Q: The target is a LAGLIDADG homing endonuclease domain-containing protein from Acidiplasma, with this sequence: MKGSIYRKRYILAYSENGDELDKYLFYSMGIKRKYRYKNYRIYLANQFNRNNVIKKIEYHGGRVEYVSGTLKKCKKILGSEIIKTLN

The starting design is an 84-residue minibinder: HIDKKILEKVIIKLFEVVDDDITNIDELKDIIFKAAREVGVSPRMREEYRRIFDEVAEENEGKSIDAIEFLHQYLDALIKAALQ

Co-folded model of the target and the binder:
């Protein structure tokens, strides 16, 4: 562990039960929600736990829409998902 | 009636420029209307954007609401108007 560099992985997810997902990820893994819009959530993970966080999201009925090293990219993708409802 | 194509541009712009830690609804209002103008929302359509802003503000008068939650309610109202 000493000398390892953690790289940020922002995970954009959709969930009908996002508040429950927020609590589950925080209490089980210490994963913080960084952004919320309706049923969308952006969680902050790293390169070591990313895949496990994705699995837990999906286990709890969530769908992962996008993964990025930056919050900005995830927010842009979220905007694109929202505008799909206009069409 | 809110034009869907222009609203799409506004929504994308707002998610790009609004910070997660914004706390001031007046600052949020300025950001929204600057974005609308920059995207090309006409003055006539911006009047409708303002009417809807004022409606959401009135609905939340006397309530403790953070600026991000206000933004989300406002975007919902704009989307609803665009789908009517």
């Amino acid at each position: 562990m000493k000398g390892s560099i953690y790289r940020k992985r922002y995970i954009l997810a959709y969930s009908e039960n996002g508040d429950e997902l927020d609590k589950y990820l925080f209490y089980s893994m210490g994963i913080k929600r960084k952004y919320r819009y309706k049923n969308y959530r952006i969680y902050l993970a790293n390169q070591f736990n990313r895949n496990n966080v994705i699995k837990k999201i999906e286990y709890h009925g969530g769908r992962v829409e996008y993964v990025s090293g930056t919050l900005k990219k995830c927010k842009k993708i979220l905007g694109s998902e929202i505008i799909k409802t206009l069409n | 009636h809110i034009d869907k194509k222009i609203l799409e541009k506004v929504i994308i712009k707002l998610f790009e420029v609004v910070d997660d830690d914004i706390t001031n609804i007046d600052e949020l209002k300025d950001i929204i209307f600057k974005a609308a103008r920059e995207v090309g929302v006409s003055p006539r359509m911006r009047e409708e954007y303002r009417r809807i802003f004022d409606e959401v503000a009135e609905e939340n008068e006397g309530k403790s609401i953070d600026a991000i939650e206000f933004l989300h309610q406002y975007l919902d109202a704009l989307i609803k108007a665009a789908l009517q």

How does it sit on the target?

A: All the structures and binding changes here are computed predictions, not observations. The binder uses its first and fourth helices. On helix 1, L7, E8, I11 and I12 lie along a target helix bearing G79, I82, I83 and L86, while F15 reaches between that helix and the target's strand residues Y35 and Y37. On helix 4, H72, L75 and D76 meet target Y37, D76 pairs with target K38, and I79 and L83 rest against target L86.

Q: Would F15V/L83Y bind better or worse than the starting design?

A: Worse, by prediction. Binder F15 fits among target Y35, Y37, L78 and I82, and valine probably fills less of that space. Tyrosine adds bulk beside target L86. No reliable bound structure emerges, and the two effects can't be separated.

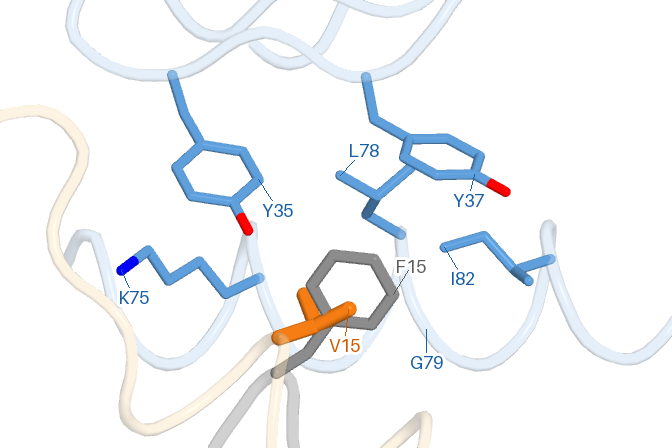
F15V beside target Y35, Y37, L78 and I82, with the old side chain gray, the new one orange and target residues blue. These views use one predicted model apiece and draw its polar contacts as dashes; the text counts only contacts that most of the models share.

Q: I'm deciding whether to order F15R/L75I. How does it compare?

A: Predicted binding drops. Arginine brings a charge into the largely nonpolar surroundings of binder F15, while L75I reshapes a contact with target Y37. Either could hurt, but the new arrangement is too uncertain to say.

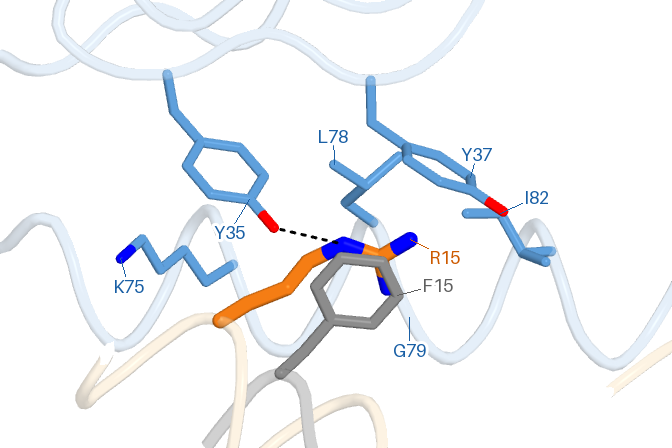
F15R among target Y35, Y37, L78 and I82.

Q: Is binding enhanced by L83F alone?

A: No, it is predicted to be diminished, and the binder's placement becomes unclear. The leucine on helix 4 leans on target L86, and a larger, rigid ring may fit poorly there despite being hydrophobic.

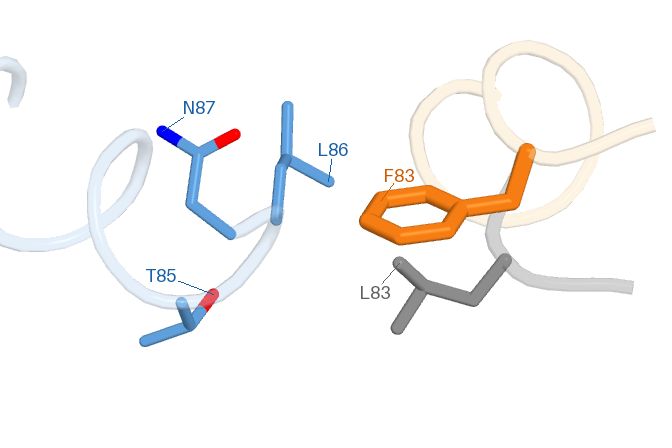
L83F near target T85, L86 and N87.

Q: Would D20Q do better or worse?

A: Better in the predictions, so it becomes the running best. The aspartate, in the loop after helix 1, touches target Y35. Glutamine, longer and uncharged, keeps that contact and reaches the target's L71. Binder H72 also gains packing and a hydrogen bond with target Y35, so a snugger fit around that ring may explain the gain.

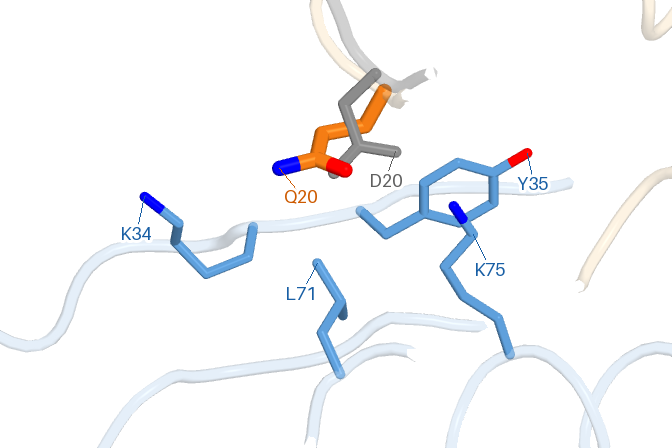
D20Q with target K34, Y35, L71 and K75.

Q: Is F15L/L71H worth ordering on top of D20Q?

A: Expected binding is about the same, so the running best stays. Leucine at binder position 15 keeps target Y35 and L78, gives up Y37, G79 and I82, and picks up K75. On helix 4, L71 has no lasting contact, whereas histidine hydrogen-bonds to target Y35. Gains and losses may cancel.

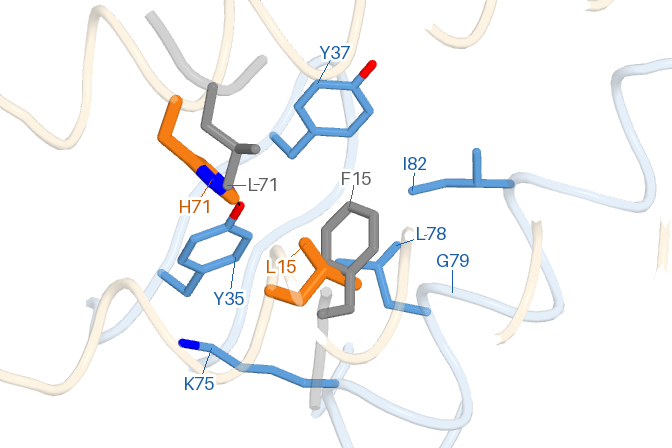
F15L/L71H with target Y35, Y37, K75, L78 and I82.

Q: Does L7V/A82G enhance binding?

A: No, predicted binding is greatly diminished, with no dependable structure. Binder L7 lies against target L86, and A82 grazes it. Both mutations remove carbon there, and glycine may also loosen helix 4.

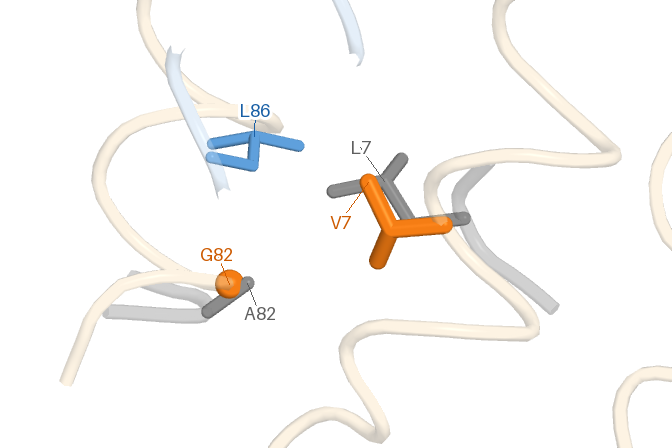
L7V/A82G around target L86.

Q: Would L7Q/L83K bind better or worse than the running best?

A: Far worse, as modelled. Both binder leucines cover target L86. An amide and a charged amine are probably poor partners for that greasy side chain, though the new contacts can't be assigned.

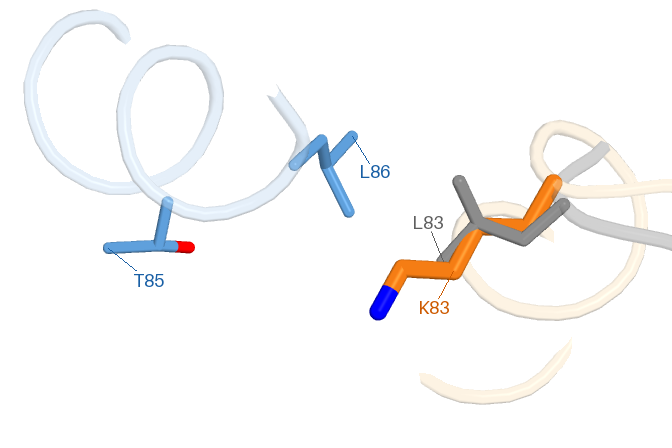
L83K beside target T85 and L86.

Q: Suppose I order L75I by itself. What should I expect?

A: A drop in predicted binding. In the running best this helix 4 leucine only brushes target Y37, and so does isoleucine. Elsewhere, binder H72 loses its hold on target Y35, while I12 gains target G79. Branching close to the backbone may nudge the helix.

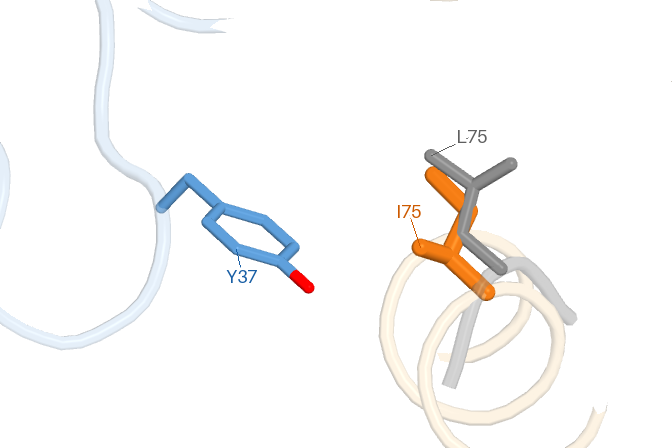
L75I next to target Y37.

Q: Is binding enhanced by I12S/L75I?

A: No, it is computed to fall sharply, leaving the complex poorly defined. Binder I12 sits against target K76 and I83. The fall exceeds that of L75I alone, which suggests that small, polar serine gives up useful packing.

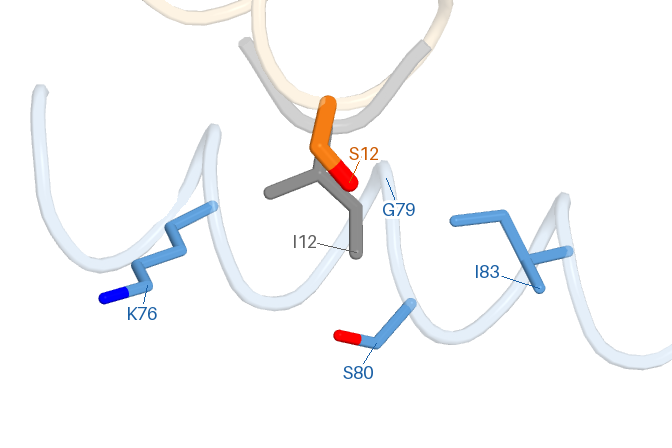
I12S facing target K76, G79, S80 and I83.

Q: Would I12N/F15E fare better or worse?

A: Far worse, the predictions say, and they offer no trustworthy placement. These helix 1 residues together cover the target from Y35 and Y37 across to I83. Burying an amide and a carboxylate there would probably mean shedding water for little return.

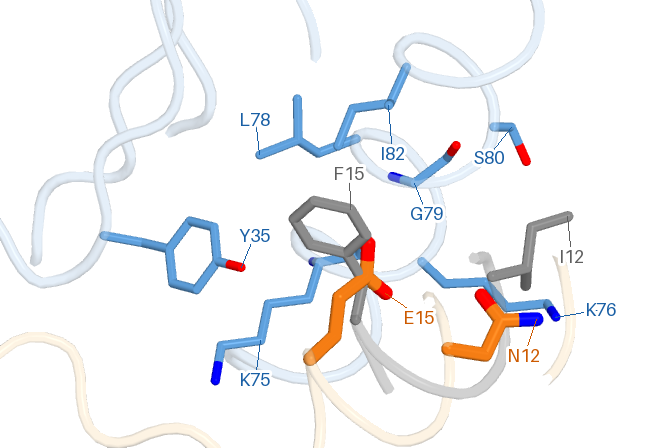
I12N/F15E with target Y35, K76, L78, G79 and I82.

Q: I'm considering E8M/F15Y. How does it compare with the running best?

A: Expected binding drops steeply. Binder E8 touches target I83 and hydrogen-bonds to N87, a bond methionine is unlikely to replace. Tyrosine adds a hydroxyl where F15 is already closely surrounded. Without a credible structure or separate mutations, neither can take the blame.

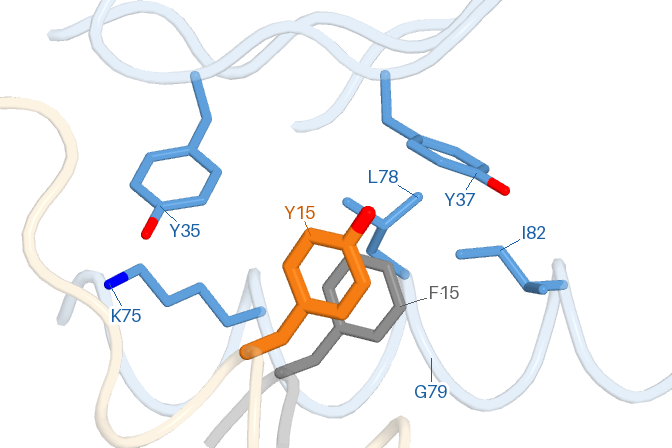
F15Y among target Y35, Y37, L78, G79 and I82.

Q: Does L71F enhance binding?

A: No, predicted binding is essentially unaltered, and the mutation isn't kept. The binder's leucine has no persistent partner, and the ring only skims target Y35. Binder L75 settles against target Y37 while H72 lets go of Y35, possibly an even trade.

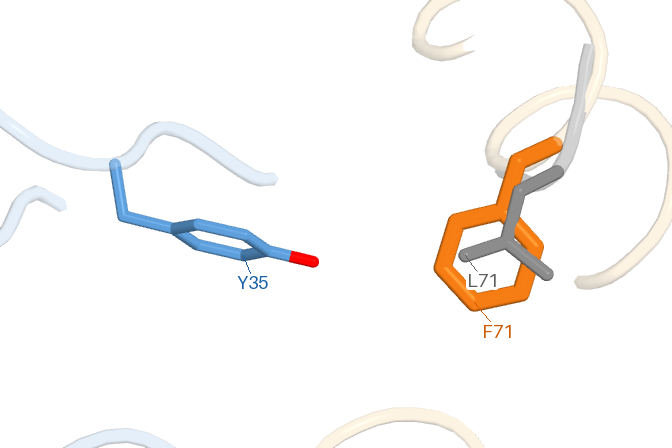
L71F near target Y35.

Q: Would F15L/L75T bind better or worse?

A: Far worse by prediction, with the binding geometry unresolved. Leucine shrinks the side chain between the target's tyrosines and helix, and threonine puts a polar, weak helix former near target Y37. F15L is tolerated alongside L71H, so either L75T is costly or that histidine compensates for the missing ring, or both.

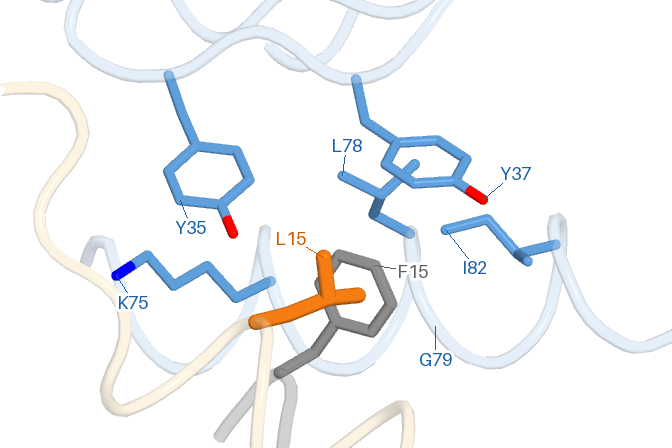
F15L with target Y35, Y37, L78 and I82.

Q: What about ordering E69D?

A: Modelled binding drops. The glutamate on helix 4 has no regular contact, while aspartate forms a salt bridge with target R36, as does binder D66. Binder Q20 also bonds to that arginine's backbone. However, binder H72 loses target Y35, and D76 loses its hydrogen bond to target Y37. The new pairings apparently don't make up for the rearrangement.

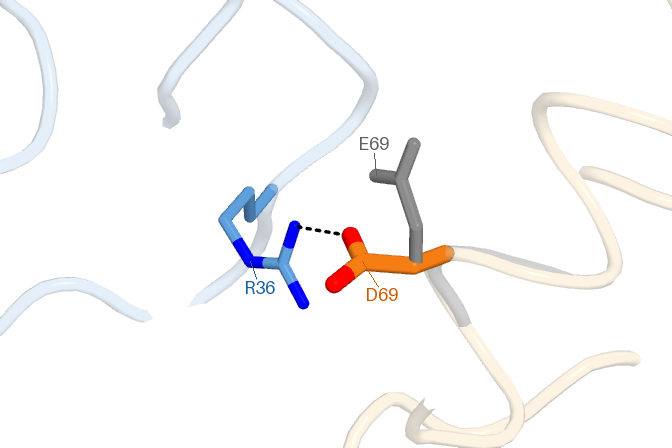
E69D beside target R36, with the old binder laid onto the new pose.

Q: Is binding enhanced by I12L/H72A?

A: Yes, it is predicted to be greatly enhanced, and this becomes the running best, with D20Q retained. Binder position 12 keeps target I83 and shifts from K76 to G79, whose lack of a side chain allows a close approach. At binder position 72, alanine gives up histidine's contacts with target Y35 and nestles against Y37 and K38.

Binder I11 also gains target I82, and the loop adds hydrogen bonds from V18's backbone to target Y35 and from Q20 to the backbone of target R36. The bonds from binder E8 to target N87 and D76 to target Y37 disappear. The pair may let the binder seat more closely, though neither mutation can be credited alone.

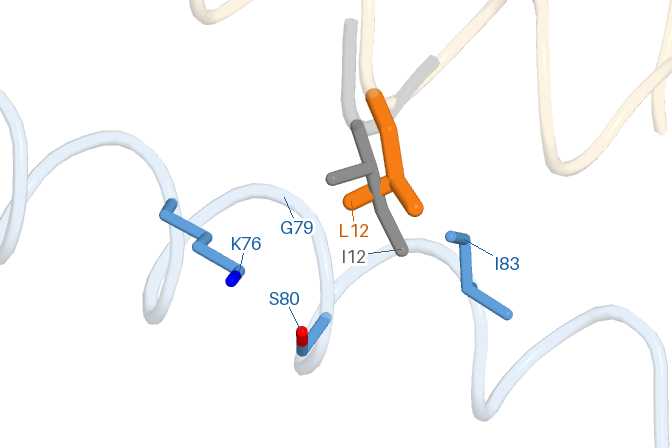
I12L facing target K76, G79, S80 and I83.

Q: Would L7I/Q20M bind better or worse than that?

A: Worse, as computed. Binder Q20 lies along target K34, Y35 and R36. Methionine lies along R33, K34 and Y35 but lacks the hydrogen bond to R36's backbone. Meanwhile, isoleucine at binder position 7 scarcely reaches target L86. Either loss could matter.

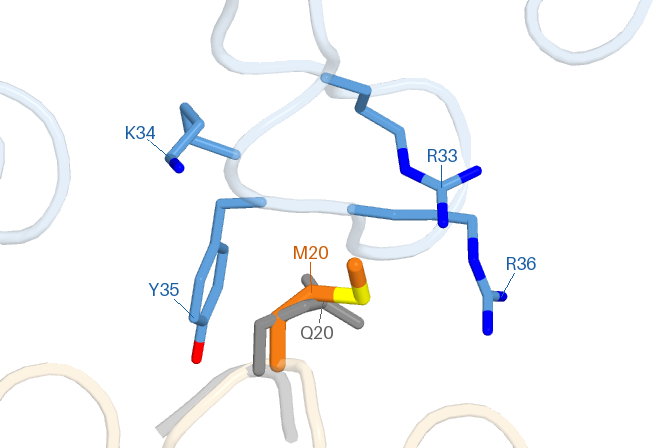
Q20M along target R33, K34, Y35 and R36.

Q: If I order L7A/E69W, is it likely to beat the running best?

A: No, predicted binding drops. Alanine keeps only a trace of the contact with target L86, and binder I11 loses target I82, although E8 regains its bond to target N87. Binder E69 just grazes target R36, and tryptophan finds no stable partner. Thinner packing along the target helix is a plausible cause.

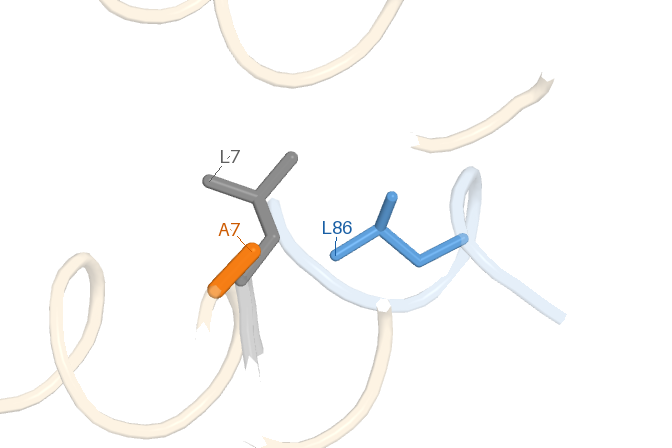
L7A beside target L86.

Q: Does L7W/I79S enhance binding?

A: No, it is expected to be much diminished, and no clear bound arrangement appears. Binder L7 and I79 both press on target L86. Tryptophan may crowd that spot, while serine may leave a polar gap.

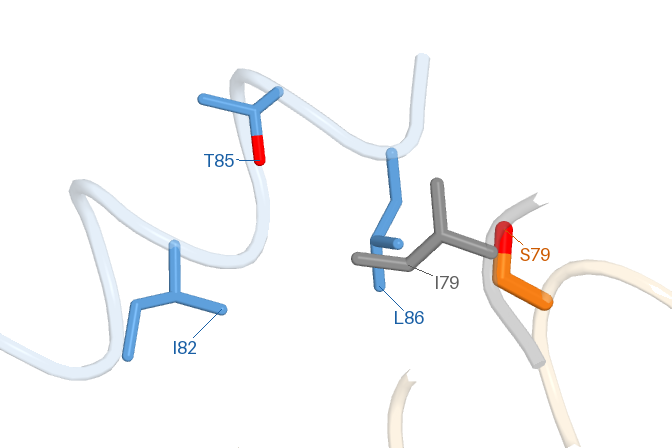
I79S near target I82, T85 and L86.

Q: Would E58R/L71F bind better or worse?

A: Better, by prediction, and both mutations join the running best. Binder position 71 now rests on target Y37 as either leucine or phenylalanine, and a ring may suit that aromatic partner. Binder I68 moves from target Y37 to R36, which Q20 stops packing against. Position 58, on helix 3, has no consistent contact either way, so contacts don't explain any part it plays. L71F alone is neutral in the earlier background, so the gain could reflect its changed surroundings, E58R or both.

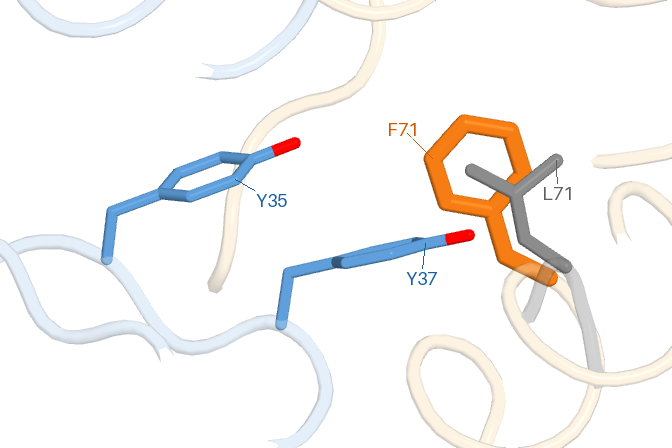
L71F with target Y35 and Y37.

Q: Which design is best overall?

A: The one carrying I12L/D20Q/E58R/L71F/H72A, with a confidently modelled interface and predicted binding far better than the start: HIDKKILEKVILKLFEVVDQDITNIDELKDIIFKAAREVGVSPRMREEYRRIFDEVARENEGKSIDAIEFFAQYLDALIKAALQ

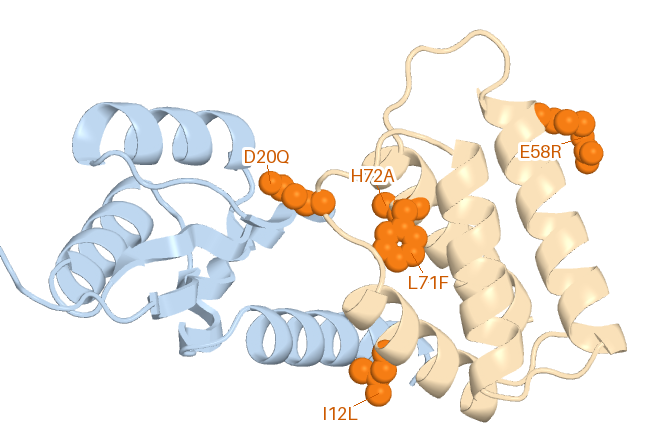
The final complex, target pale blue and binder pale orange, with side chains that differ from the start as orange spheres.

Q: So what does this target want from a binder?

A: The predictions favor closely fitted nonpolar side chains along its helix: binder L7, I79 and L83 around target L86, I11 against target I82 and I83, and L12 over target G79. They favor phenylalanine at binder position 15, bridging that helix and the target's two tyrosines, with leucine tolerated only alongside L71H.

Along the target strand, they favor glutamine at binder position 20, which can both pack and hydrogen-bond. Around target Y37, the best design offers an aromatic F71, a small A72 and L75, though the first two arrive with partner mutations. At the edges, binder D19, D66 and D76 form salt bridges with target K75, R36 and K38 respectively.

The predictions disfavor designs that put polar or charged residues into the hydrophobic patch, shrink or enlarge the side chains around target L86, or branch binder position 75 near the backbone. An added salt bridge is no assurance of better predicted binding when neighboring contacts shift with it.